Side-chain substitutions in a nanobody designed against YoeB

Our target was the bacterial putative mRNA interferase YoeB: MRSLVFEGRTWEAYEKMREADKKLHKALCRLLKEMLRSEDPTTGIGKPEPLKHNLSGLWSRRISQKDRLIYRFDDNAIYIFAIGGHYDQS

The starting nanobody, numbered sequentially along its chain, was: EVQLVESGGGLVQPGGSLTLSCAASGSISSLYYMAWYRQAPGKKRELVAGIFGGDSKIYMDSVKGRFTISRDNAKNSVYLQMNSLRAEDTAVYYCAALDLYDDGPDYWGQGTLVTVSS

All structures and effects on binding were computed, and none was measured by experiment.

Introducing L31Y was predicted to leave binding intact. In the binder's CDR1, Leu31 had only grazed target Gly85, whereas tyrosine lay against Gly85 and His86 and hydrogen-bonded to the latter. The added contacts brought no evident benefit, so the starting sequence remained the working design.

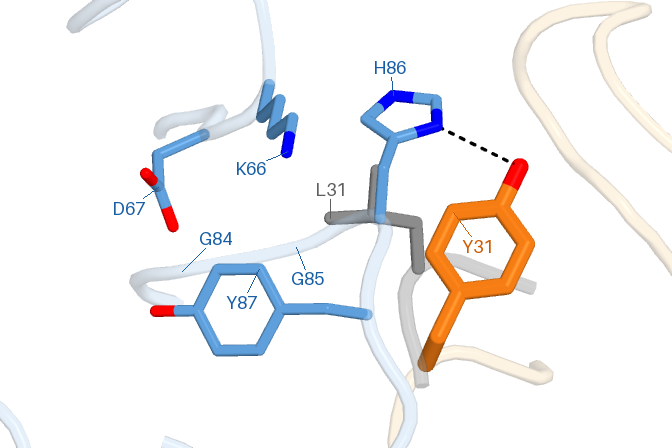
L31Y is shown near target Gly85 and His86, with the old side chain gray, the new one orange and target residues blue. These views use one predicted model apiece and draw its polar contacts as dashes; the discussion ignores those that don't recur across predictions.

I58F with D106N probably made no difference to binding, according to the model. At CDR2 position 58, phenylalanine covered target Leu58 and Phe81 just as isoleucine had, and CDR3 position 106 stayed at the fringe of target His53. Neither substitution was kept.

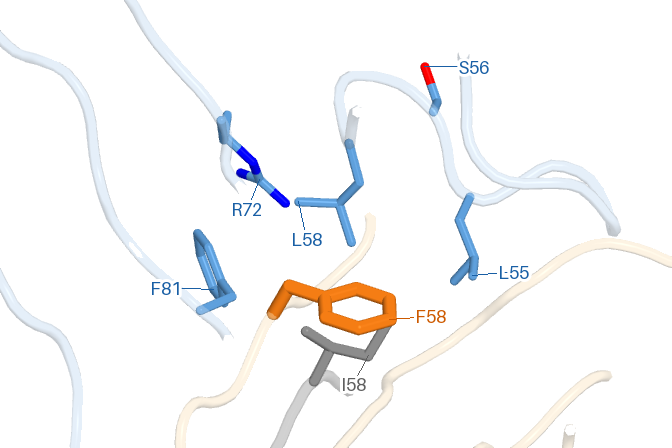
I58F is shown with target Leu58, Arg72 and Phe81.

For the S56A candidate, the computed result was a gain in binding. Serine in CDR2 had hydrogen-bonded to the backbone of target Phe81. Alanine gave up that bond and, in a shifted pose, rested against Glu7 and Phe81, suggesting that a compact fit mattered more than the hydroxyl. Ala56 entered the working design.

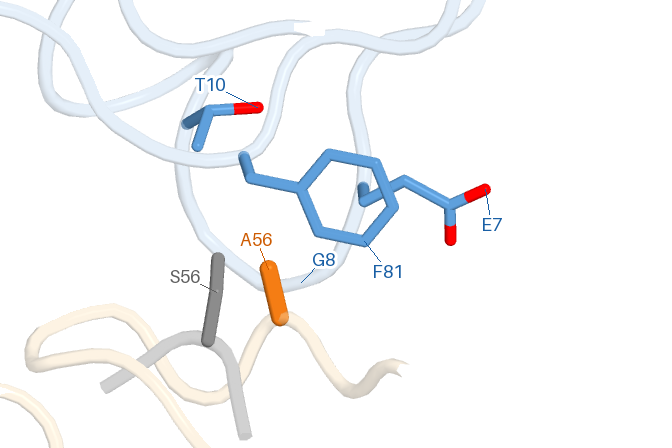
S56A is shown with target Glu7 and Phe81.

Introducing F52L was predicted to lower binding. The CDR2 phenylalanine had spanned target Leu58, Ile70 and Phe81, while leucine reached only Phe81. This hydrophobic patch seemed to need the breadth of the ring, and Phe52 stayed.

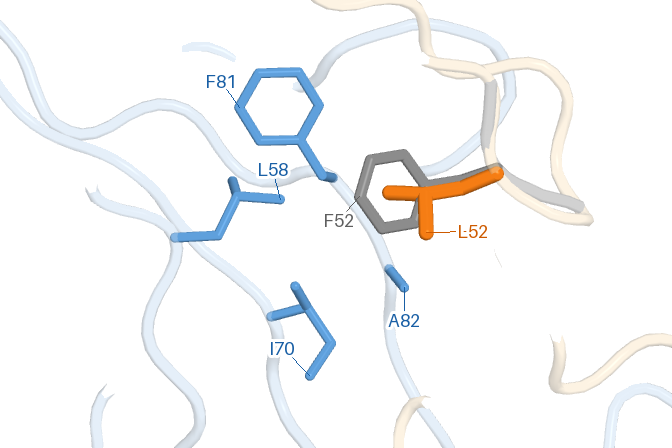
F52L is shown with target Leu58, Ile70 and Phe81.

Together, A56H, Y101V and D106H probably impaired binding, as modelled. Binder His56 still met target Glu7 and Phe81, but in CDR3, position 101 lost its hydrogen bond to the target's Arg68 backbone and position 106 lost its bond to His53. The pose also moved. No single substitution could be blamed, and all were dropped.

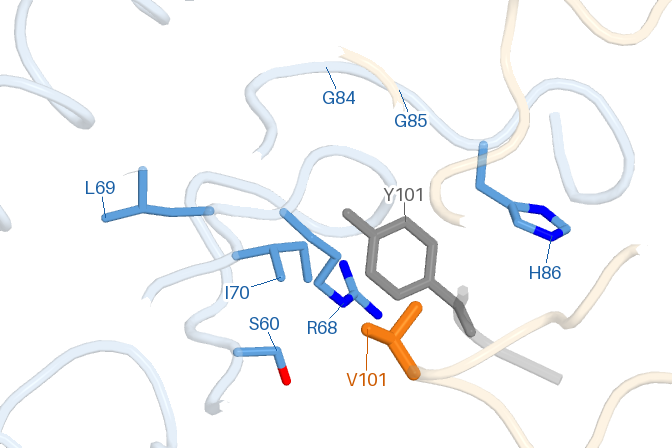
Y101V is shown with target Arg68 and Ile70.

When F52H was combined with L98Y, the result was a large loss of predicted binding. Binder Phe52 had covered the hydrophobic patch, and Leu98 in CDR3 had leaned on target His53. The candidate could not be placed reliably, so its contacts were unknown. A more polar ring at 52 or extra bulk at 98 may have been responsible, and neither was retained.

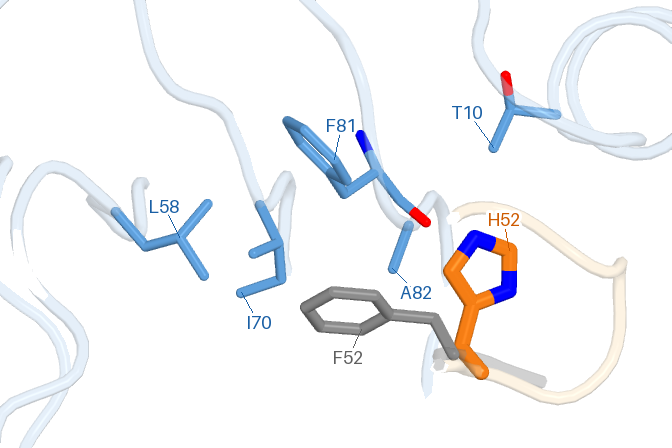
F52H, laid onto the earlier design's pose, is shown with target Leu58, Ile70 and Phe81.

Introducing L31V, Y101K and D102N was predicted to raise binding. In CDR3, Asn102 traded a salt bridge with target Lys52 for hydrogen bonds to Glu49 and Lys52, and also lay against Leu51. Binder Lys101 lost tyrosine's bond to the Arg68 backbone but ran alongside target Lys66 and Arg68, while Val31 drew back from target Gly85. The new hydrogen bonds may have helped, though their effect was not isolated. All three substitutions were carried forward.

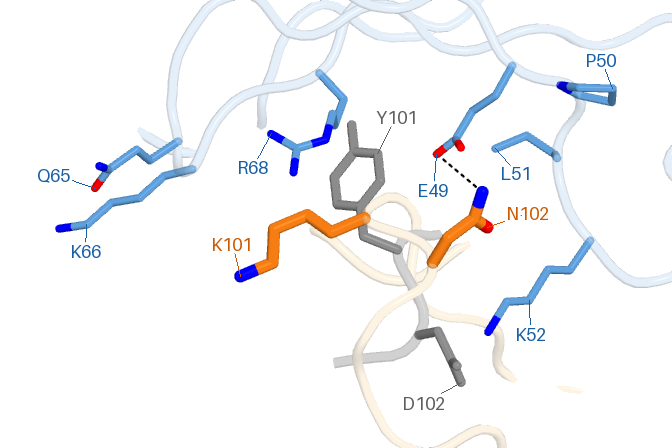
Y101K and D102N are shown with target Glu49, Lys52, Lys66 and Arg68.

Y33F, I58E and K101D together probably impaired binding severely, by the model's estimate. Phe33 in CDR1 preserved the contact with target Leu55, and binder Glu58 and Asp101 formed salt bridges with target Arg72 and Arg68, respectively. Those contacts hardly explained the loss. Position 58 did let go of target Leu58, and stripping water from a carboxylate beside a hydrophobic patch may have been costly. The working design was unchanged.

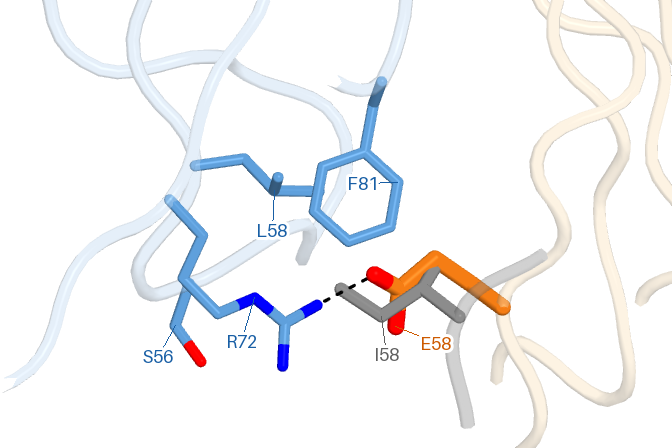
I58E is shown with target Leu58, Arg72 and Phe81.

For Y33P, computed binding fell below that of the working design. Tyrosine had rested on target Leu55, but proline found no lasting partner. The pose moved, and binder Leu98 and Lys101 lost their packing against the target. Proline may have been too short or may have distorted the backbone, and it was set aside.

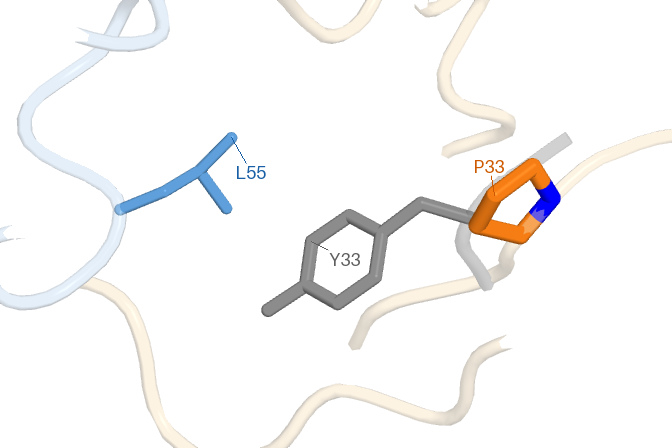
Y33P is shown with target Leu55.

Introducing F52V, G53H and G54D into CDR2 was predicted to weaken binding. Of the hydrophobic patch, Val52 only brushed target Phe81. The binder's new His53 made no stable contact where glycine had skimmed target Arg9 and Asp88, while Asp54 kept the backbone hydrogen bond to Arg9. The loss echoed F52L, although replacing the glycines could also have strained the loop. None was adopted.

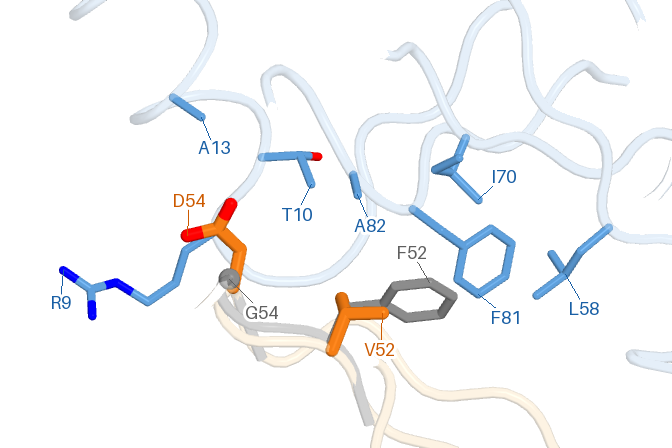
G54D and F52V are shown with target Arg9, Leu58, Ile70 and Phe81.

V31N with Y33I probably improved binding, the model indicated. Where valine had scarcely reached target Gly85, Asn31 hydrogen-bonded to the backbone of target Lys66. Binder Ile33 kept the contact with target Leu55, so a ring seemed unnecessary there. Either change could have supplied the gain, and both joined the working design.

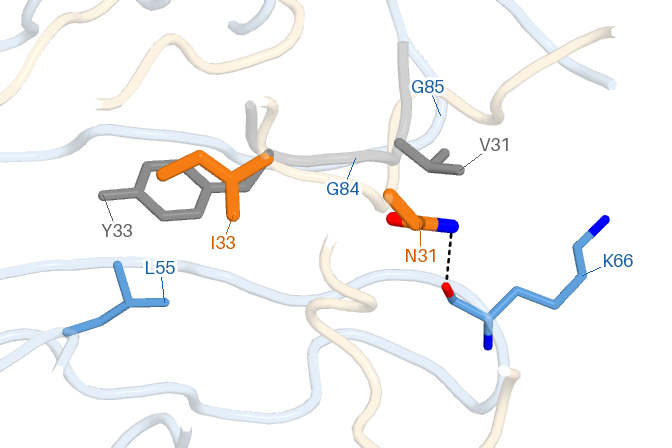
V31N and Y33I are shown with target Leu55, Lys66 and Gly85.

For the N102D reversion, the predicted result was parity with the working design. In this background, asparagine simply lay against target Lys52, and aspartate did the same while adding a salt bridge. The tie cautioned against crediting the earlier gain to D102N alone. Asn102 stayed.

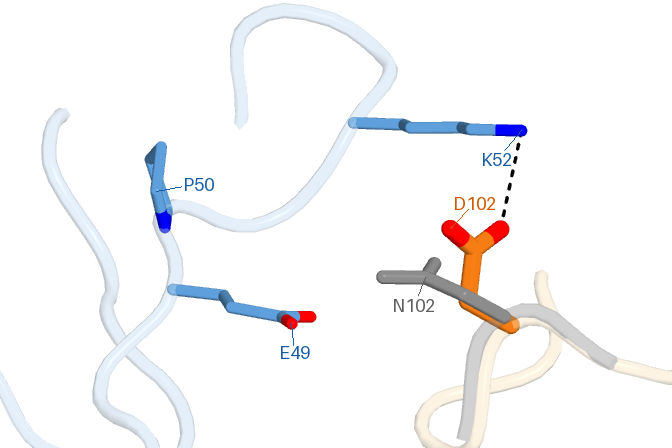
N102D is shown with target Glu49, Pro50 and Lys52.

Introducing I33L and D103E was predicted to strengthen binding. Leucine, like isoleucine, sat against target Leu55. In CDR3, Asp103 had lacked a consistent partner, but the longer glutamate formed a salt bridge with target Arg68. Binder Phe52 also regained target Leu58, and Asn102 regained its hydrogen bond to target Glu49. Glutamate's reach was a plausible cause, though untested alone, and both substitutions were kept.

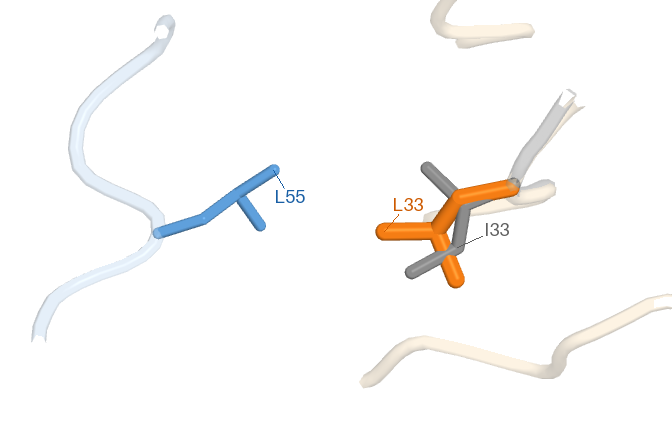
I33L is shown with target Leu55.

S30N probably made no difference to modelled binding. Both residues at this CDR1 position hydrogen-bonded to the backbone of target Gly85. Asparagine also touched Tyr87 and turned a packing contact with Gln89 into a hydrogen bond, to no apparent advantage, so Ser30 remained.

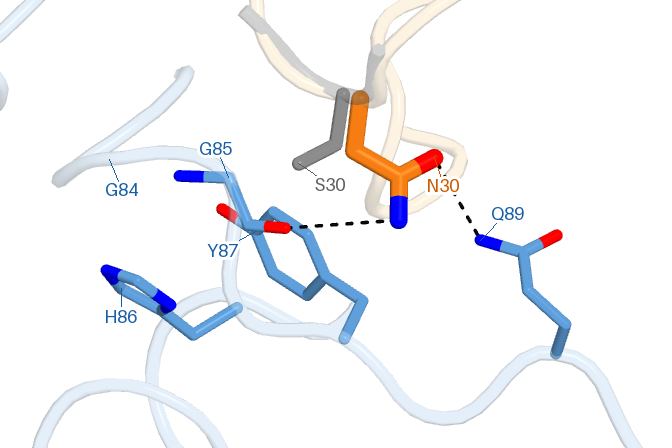
S30N is shown with target Gly85, Tyr87 and Gln89.

For the candidate carrying G54N and N102I, the result was a steep fall in computed binding. Binder Asn102 had hydrogen-bonded to target Glu49, Pro50 and Lys52, whereas nonpolar isoleucine merely grazed Leu51 and His53. The binder's Asn54 kept the backbone bond to target Arg9 and gained a bond to Phe81, but lost the one to Asp88. CDR1 also lost its bonds to target Gly85. Disruption of these polar contacts likely mattered, and both substitutions were discarded.

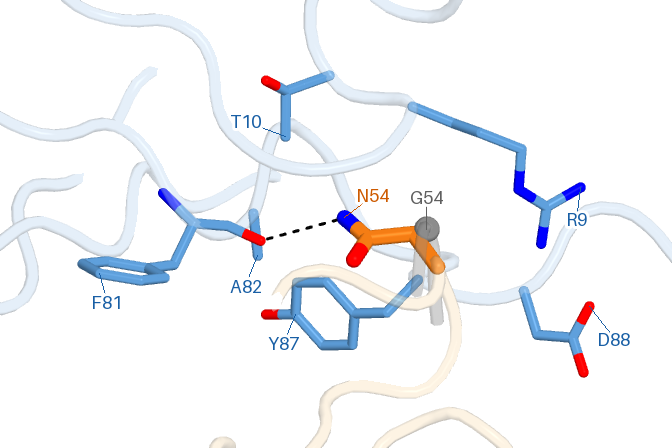
G54N is shown with target Arg9, Phe81, Tyr87 and Asp88.

Introducing N102Y was predicted to lower binding. Tyrosine held on to target Lys52 and its backbone but lost asparagine's contacts with Glu49, Pro50 and Leu51. That target loop appeared to suit a small polar side chain better than a bulky ring, and the working design kept Asn102.

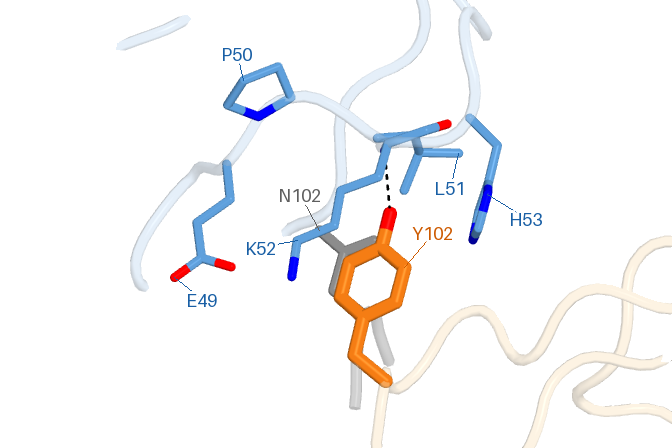
N102Y is shown with target Glu49, Pro50, Leu51 and Lys52.

The best design overall carried L31N, Y33L, S56A, Y101K, D102N and D103E. Its interface was modelled with confidence, and it was predicted to bind far better than the starting nanobody.

Its sequence was: EVQLVESGGGLVQPGGSLTLSCAASGSISSNYLMAWYRQAPGKKRELVAGIFGGDAKIYMDSVKGRFTISRDNAKNSVYLQMNSLRAEDTAVYYCAALDLKNEGPDYWGQGTLVTVSS

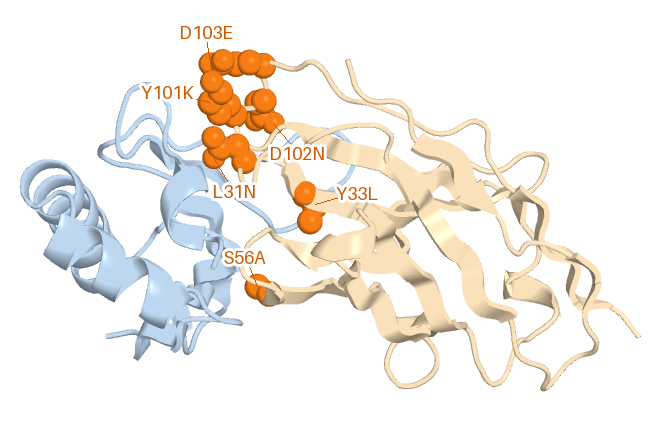
The final complex is shown with the target pale blue, the binder pale orange and the side chains that differ from the start as orange spheres.

So what did YoeB want from a binder? The predictions favored a hydrophobic center, with binder Phe52 spread across target Leu58, Ile70 and Phe81. Around it, they favored a small alanine at 56, a hydrophobic residue at 58 against target Phe81, and an aliphatic side chain such as leucine at 33 against target Leu55. Binder Tyr37, Leu98, Asp106 and Trp108 gathered around target His53, while binder Leu47 and Leu100 met target Leu55 and Ile70, although none of these was tested alone.

Beyond that center, the predictions favored short polar side chains able to bond with the target's loops: serine or asparagine at binder position 30 and asparagine at 31 near target Gly85, and asparagine or aspartate at 102 beside target Lys52. The best design also placed Lys101 and Glu103 against target Arg68 and kept Gly54 bonded to the backbones of target Arg9 and Asp88. Support for the choices at 31, 54, 101 and 103, and for leucine at 33, came only from combined substitutions.

The clearest things to avoid, by these predictions, were a smaller side chain at binder position 52, proline at 33 and a bulky ring at 102, with less direct evidence against isoleucine at 102 and acidic residues at 58 and 101. An extra hydrogen bond or salt bridge was no guarantee of better predicted binding.